Side-chain variants of a minibinder against a Parasutterella conserved domain protein

A surface that mixes hydrophobic side chains, acidic groups and loop backbone poses a chemical problem: a binder must cover the greasy parts while compensating the polar ones for the water they lose. The target here, a conserved domain protein from Parasutterella, presented such a site to an 80-residue helical minibinder. All structures and outcomes below were computed predictions, not laboratory measurements.

Target sequence: MIRPYIIDPLESSSIHLDLTLVQSGILSRLVNLYFLFGGPFSFGQALSQISVDENLSTTEELERVLGWYFNEDGNGLYQPSAMLRNCAKETFPGKENQ

Starting binder sequence: SANMPPEEARKAILNPEEFEELVEEAEISPADAQYLRSLRKQFLDAIENGAPEEVINSIFQKIYKILMVSLELAEERRQQ

In silico complex, binder last:
Amino acid sequence: MIRPYIIDPLESSSIHLDLTLVQSGILSRLVNLYFLFGGPFSFGQALSQISVDENLSTTEELERVLGWYFNEDGNGLYQPSAMLRNCAKETFPGKENQ
Amino acid sequence: SANMPPEEARKAILNPEEFEELVEEAEISPADAQYLRSLRKQFLDAIENGAPEEVINSIFQKIYKILMVSLELAEERRQQ
């Protein structure tokens, strides 16, 4: 991507209205994790991105965001739901070969 | 318990048998077990290669947090 980062106002607005600031931050970090590290990730990898505090409430928020926006496979790997995948397309250059 | 002090956890992570006992006790998923073993390898390699202490401690803190959170979640599941 050569262009400046641009947040999709319609998608970002909708998600913001439904999420707390903590939840929105967690979601952003999970999207970054998925795209920058190239695929499905485990709970522990997600937790490593959420290193902001030591209490259980942050872990509970992570579990909520994972449950709402990601699908877990039988081995404990998470990947974005269909809705989140559509949001991710708008954030990055489109898939080259669909 | 989920209240293991960092100094005790560091010793357990260094010992392969104690580390695997923690993974089992924490009811770690196959994906997380693989990730934790990779982190442990990075931790051991960083120590052996004399990496800066902040790098070594950063890797340790990742392992420690995953283990302690997972132990606490496993304990919560047992109490349901």
């Amino acid at each position: 991507m050569i262009r400046p980062y641009i947040i999709d106002p319609l998608e970002s607005s909708s998600i913001h209205l439904d999420l707390t600031l903590v939840q929105s931050g967690i979601l952003s970090r999970l999207v970054n994790l998925y795209f920058l590290f190239g695929g499905p990730f485990s709970f522990g990898q997600a937790l490593s991105q959420i290193s902001v505090d030591e209490n259980l409430s942050t872990t509970e928020e992570l579990e909520r965001v994972l449950g709402w926006y990601f699908n877990e496979d039988g081995n404990g790997l998470y990947q974005p739901s269909a809705m989140l995948r559509n949001c991710a397309k708008e954030t990055f250059p489109g898939k080259e070969n669909q | 318990s989920a209240n293991m002090p960092p100094e005790e956890a560091r010793k357990a992570i260094l010992n392969p048998e104690e580390f695997e006992e923690l993974v089992e006790e924490a009811e770690i998923s196959p994906a997380d077990a693989q990730y934790l073993r990779s982190l442990r390898k990075q931790f051991l390699d960083a120590i052996e290669n004399g990496a800066p202490e902040e790098v070594i401690n950063s890797i340790f803190q990742k392992i420690y947090k995953i283990l302690m959170v997972s132990l606490e979640l496993a304990e919560e599941r047992r109490q349901q």

The binder faced the target with its third and fourth helices. Each step applied a set of swaps to the current lead, the best design up to that point.

In step 1, D32K+L73M greatly weakened the predicted association relative to the starting design. Binder Asp32, on helix 3, had hydrogen-bonded to target Ser42 and the Gly44 backbone, and both it and binder Leu73, on helix 4, had rested against target Phe43. The variant could not be placed reliably. Lysine cannot accept hydrogen bonds as aspartate does, a plausible cause, although the methionine may have contributed.

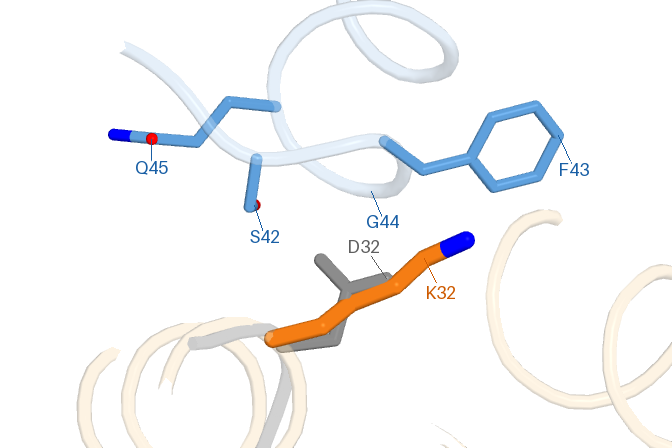
D32K overlaid on the earlier pose near target Ser42, Phe43 and Gly44, with the old side chain gray, the new one orange and target residues blue. These views use one predicted model apiece and draw its polar contacts as dashes; some don't hold up in repeat predictions, and the text doesn't count them.

When A31H+E72F was introduced in step 2, modelled binding declined sharply. Binder Ala31 had made a backbone-to-backbone hydrogen bond with target Asn75 and nestled against strand residues Gly76 and Leu77, while binder Glu72 had touched target Leu56. No dependable pose remained. Histidine may have been too bulky for so close an approach, but neither swap was tested alone.

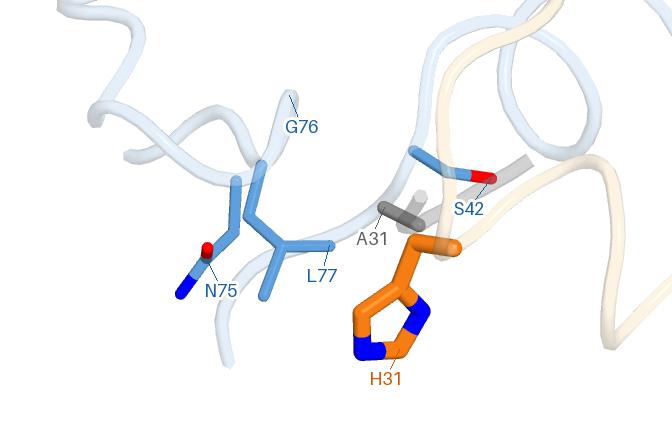
A31H beside target Asn75, Gly76 and Leu77.

The expected effect of A31T+Y35T on affinity, in step 3, was strongly detrimental. Binder Tyr35 had lain across target Gly44 and Gln45 and hydrogen-bonded to Ser48. Threonine would probably fall short of that reach, and its branching might crowd the target strand at binder position 31. With the variant's placement uncertain, both explanations remained inferences.

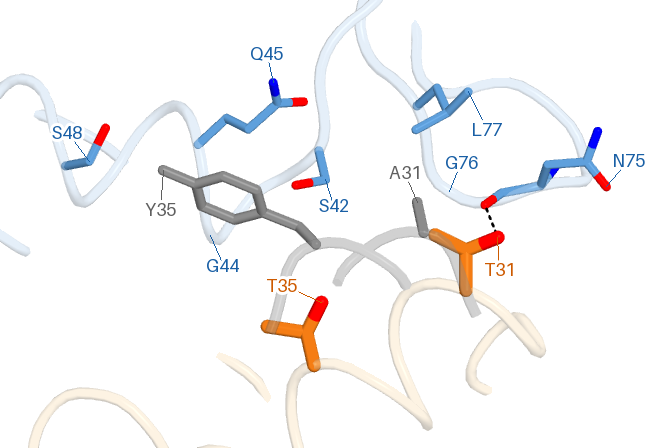
A31T+Y35T with target Gly44, Gln45, Ser48 and Asn75 to Leu77.

Step 4 made Y35F+V69L, and predicted affinity worsened greatly. Phenylalanine kept the ring of binder Tyr35 but lacked its hydroxyl for target Ser48. Leucine enlarged binder Val69, which had sat against target Phe43 and Leu47. Conservative as both swaps looked, together they left no well-defined complex.

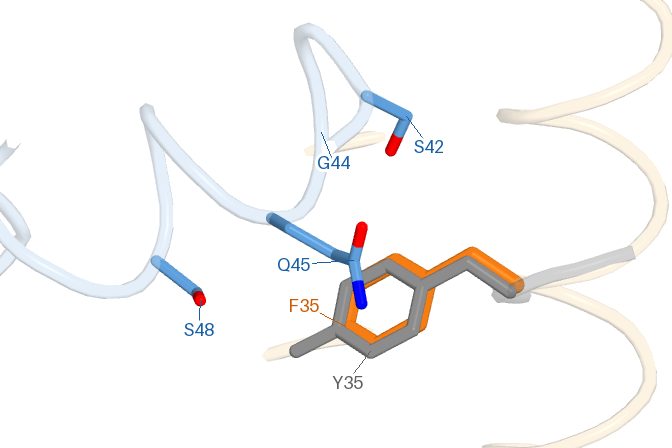
Y35F near target Gly44, Gln45 and Ser48.

For P30D+I66F, in step 5, the calculation indicated severely impaired binding. Binder Pro30 had leaned on target Asn75, and binder Ile66 on target Gly44. Glycine lets a partner approach its backbone closely, so a rigid phenyl ring may not have fitted, though no trustworthy pose was available to show this. The starting design remained the current lead.

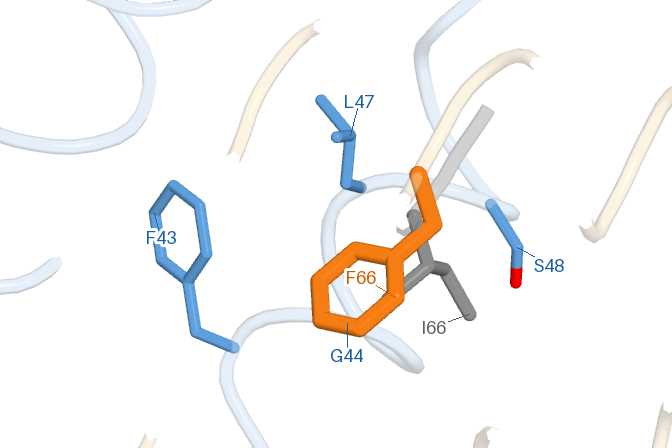
I66F among target Phe43, Gly44, Leu47 and Ser48.

In step 6, K62Q+E72Q was predicted to make the design bind better, and it became the current lead. Binder position 62 had no persistent contact before or after, and binder Gln72 touched target Leu56 as the glutamate had. Binder Lys65 lost its packing against target Leu47. These contacts did not explain the gain, although removing a negative charge near an acidic target loop may have helped.

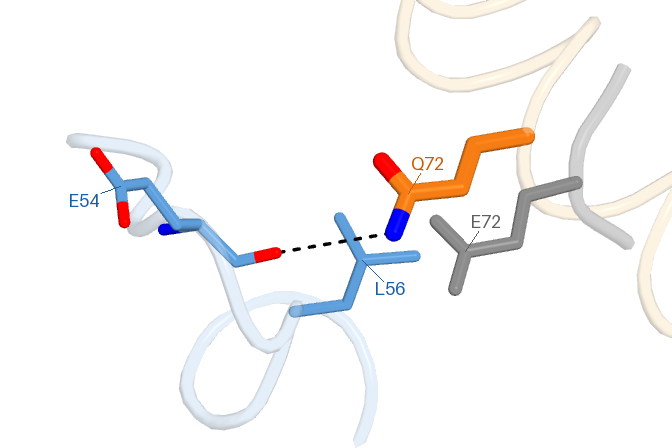
E72Q beside target Glu54 and Leu56.

Relative to that lead, P30D+E76K strengthened the computed association in step 7 and was carried forward. Binder Glu76 had only grazed target Leu56, whereas Lys76 formed a salt bridge with target Glu60. Binder Asp30 kept only a faint contact with target Asn75, and binder Gln72 lost its contact with target Leu56. The new charge pair was the likeliest benefit, though it was not isolated.

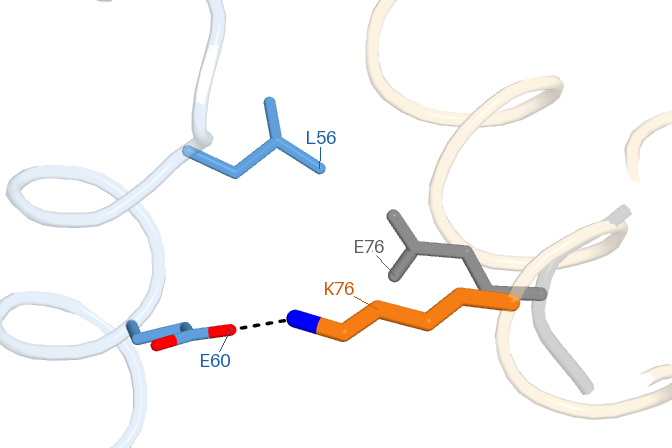
E76K with target Leu56 and Glu60.

When D30P+Q62K+L71F was introduced in step 8, predicted binding held about steady, and the current lead was kept. Binder Pro30 and Gln72 regained their packing on target Asn75 and Leu56, respectively. However, lysine gave up a hydrogen bond to target Ser48 that binder Gln62 had acquired in the current lead. Binder position 71 made no lasting contact with either side chain. Small gains and losses may have cancelled.

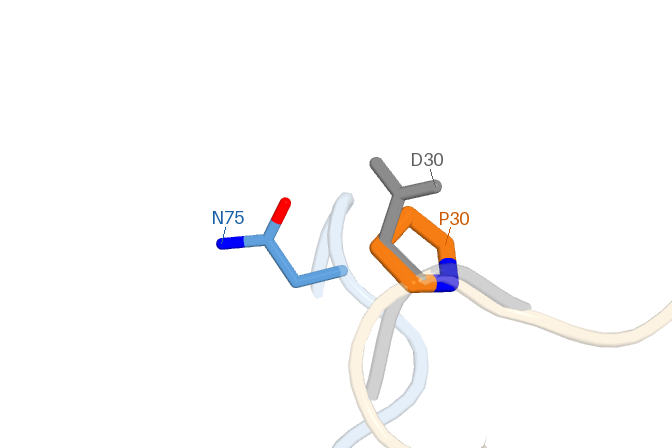
D30P next to target Asn75.

The expected effect of V55R+Q62L+V69K on affinity, in step 9, was beneficial, and all three swaps entered the current lead. Binder Val69 had by then been resting against target Leu47, Val52 and Leu56. Lys69 kept the Val52 contact and hydrogen-bonded to the target backbone at Asp53, Glu54 and Asn55. Lysine plausibly suited this loop because its hydrocarbon stem can pack while its ammonium tip donates to carbonyl oxygens.

At binder position 62, leucine replaced the hydrogen bond to target Ser48 with packing, while binder position 55 had no stable contact before or after. Binder Gln72 returned to target Leu56, and binder Leu73 gained contacts with target Thr59 and Glu63. The improvement could not be assigned to any single swap.

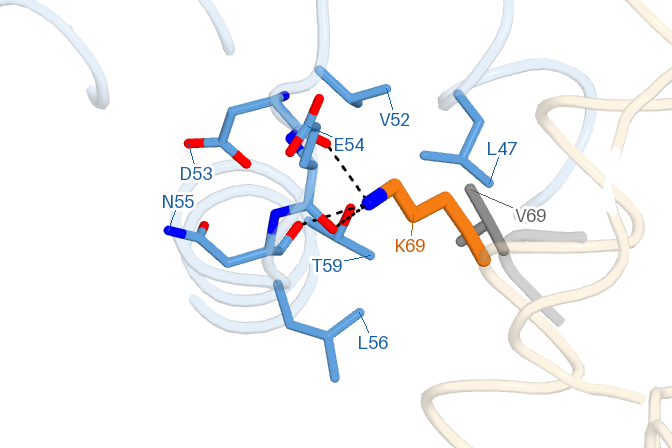
V69K with target Leu47, Thr59 and the loop from Val52 to Leu56.

Step 10 made K65Q+A74V, and computed affinity fell steeply. Binder Lys65 had hydrogen-bonded to the backbone of target Leu47 and Ile50 and lain against Val52, whereas binder Ala74 had no regular target partner. The variant found no reliable placement. Shorter, neutral glutamine probably could not reproduce the lysine's bonds, although valine might also have disturbed the binder's helix.

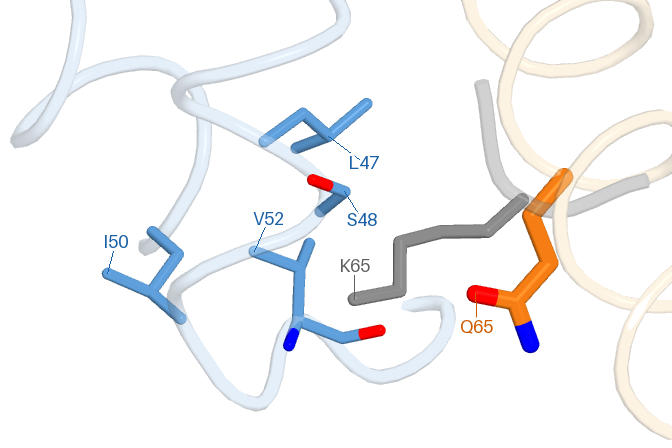
K65Q near target Leu47, Ile50 and Val52.

For Y35L+L62I+L73D, in step 11, the prediction was greatly impaired binding. Binder Leu73 had fitted among target Phe43, Leu56, Thr59 and Glu63, where aspartate would bring a negative charge to hydrophobic and acidic neighbours. The other swaps removed the binder's ring from target Gly44 and Gln45 and reshaped the side chain facing target Ser48. Any of these could have contributed to the loss of a defined pose.

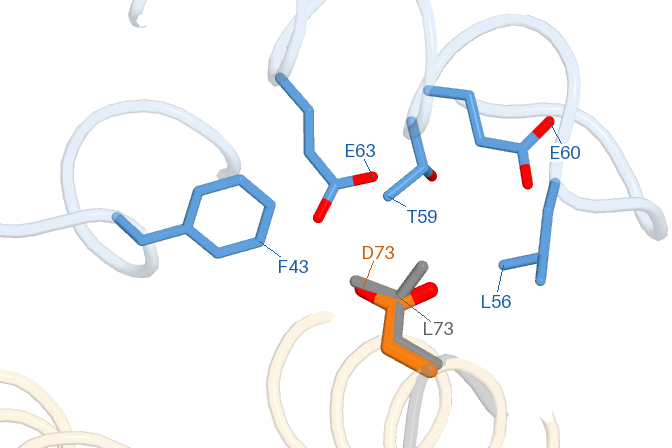
L73D overlaid on the earlier pose among target Phe43, Leu56, Thr59 and Glu63.

In step 12, L62Q+K65F was predicted to make the design bind far worse. Binder Leu62 had touched target Ser48, but glutamine had been tolerated there in earlier leads. Suspicion therefore fell more on binder Phe65, whose ring could not replace the lysine's hydrogen bonds to the backbone of target Leu47 and Ile50. The new contacts could not be established.

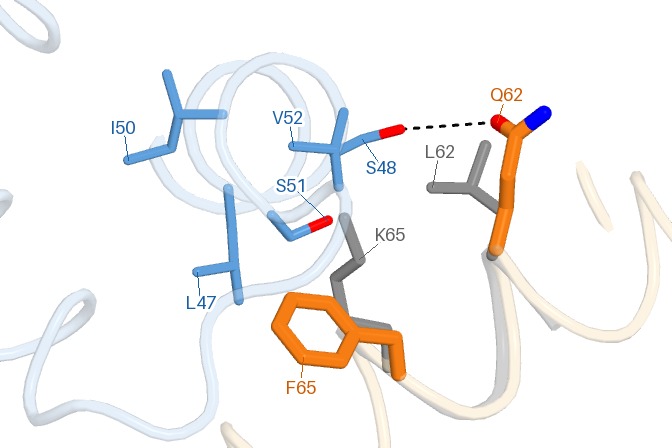
L62Q+K65F with target Leu47, Ser48, Ile50 and Val52.

Relative to the current lead, K65R+K69L greatly weakened the modelled association in step 13. Both binder lysines had touched target Val52 and bonded to the target backbone, and without them the pose became uncertain. Leucine offers no side-chain donor, and arginine, though still positive, has a broader, flatter tip. Since valine had been workable at binder position 69, lost bonds there seemed an incomplete explanation, and the shape of either new residue may have mattered.

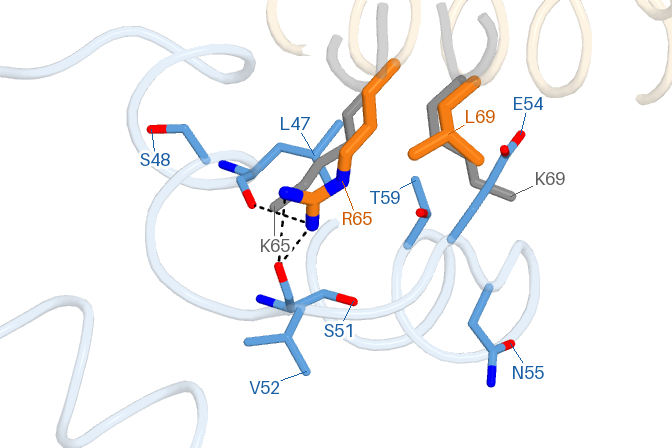
K65R+K69L near target Leu47, Val52, Glu54 and Asn55.

When A33K+I66F was introduced in step 14, expected binding dropped sharply. Binder Ala33 had made no consistent contact, while binder Ile66 had still covered target Gly44. As in step 5, a variant carrying Phe66 could not be positioned with confidence. Its recurrence with a different companion swap suggested that the ring was poorly tolerated.

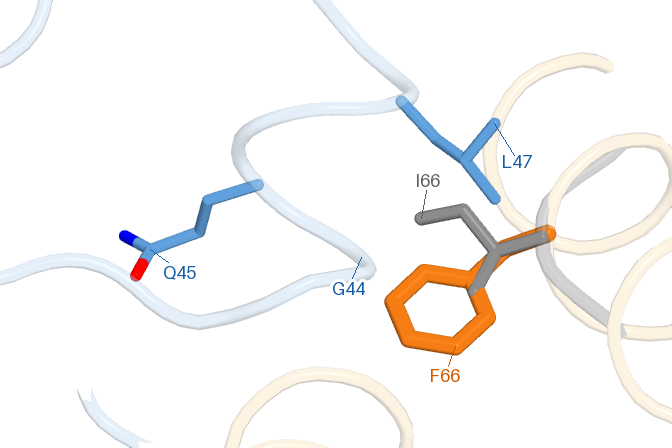
I66F overlaid on the earlier pose near target Gly44, Gln45 and Leu47.

No appreciable effect on affinity was expected from D30P+K76R in step 15, and the current lead stood. Binder Pro30 again settled against target Asn75, which aspartate had only brushed. Binder Arg76 kept the salt bridge to target Glu60 and added one to Glu63. The added contacts brought no evident gain, perhaps because exposed ion pairs compete with water.

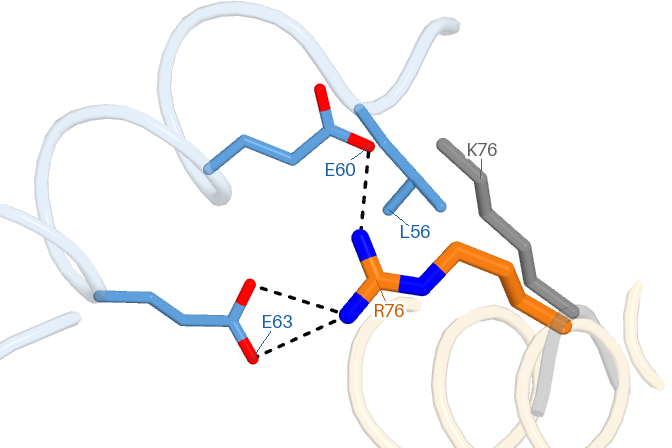
K76R with target Leu56, Glu60 and Glu63.

Step 16 made D32Q+Q72H, and predicted affinity was much worse. Binder Asp32 had hydrogen-bonded to target Ser42 and the backbone of Phe43 and Gly44, and binder Gln72 had touched target Leu56. No credible pose emerged. A carboxylate suits the free backbone amides at the start of a helix, and neutral glutamine was probably a poor substitute, consistent with step 1, although histidine's share was unknown.

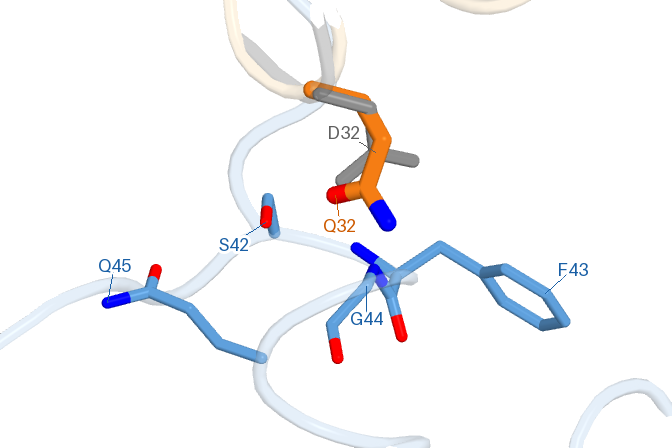
D32Q overlaid on the earlier pose near target Ser42, Phe43 and Gly44.

The best design overall was the lead from step 9. It carried P30D+V55R+K62L+V69K+E72Q+E76K relative to the start and was predicted to bind far better, with a confidently modelled interface.

Final binder sequence: SANMPPEEARKAILNPEEFEELVEEAEISDADAQYLRSLRKQFLDAIENGAPEERINSIFQLIYKILMKSLQLAEKRRQQ

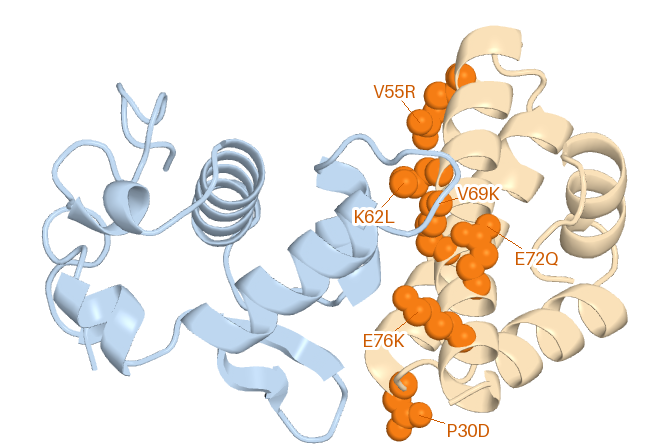
The final complex, with the target pale blue, the binder pale orange and side chains that differ from the start as orange spheres.

On binder helix 3, the predictions favored a small Ala31 against the target strand, an Asp32 carboxylate at target Ser42 to Gly44, and a Tyr35 ring over target Gly44 and Gln45. On helix 4, they favored lysines at 65 and 69 to bond with the target backbone, and aliphatic side chains at 62, 66 and 73 to cover target Ser48, Gly44 and the Phe43 patch. They also leaned toward a neutral binder Gln72 and a positive residue, lysine or arginine, at binder position 76 facing target Glu60. Binder position 30 accepted either proline or aspartate.

Because the swaps came in groups, individual preferences remained inferences. Within that limit, the predictions argued against enlarging binder Ala31, replacing Asp32, Tyr35 or Lys65 even with similar residues, and placing phenylalanine at binder position 66, leucine at 69 or an acid at 73.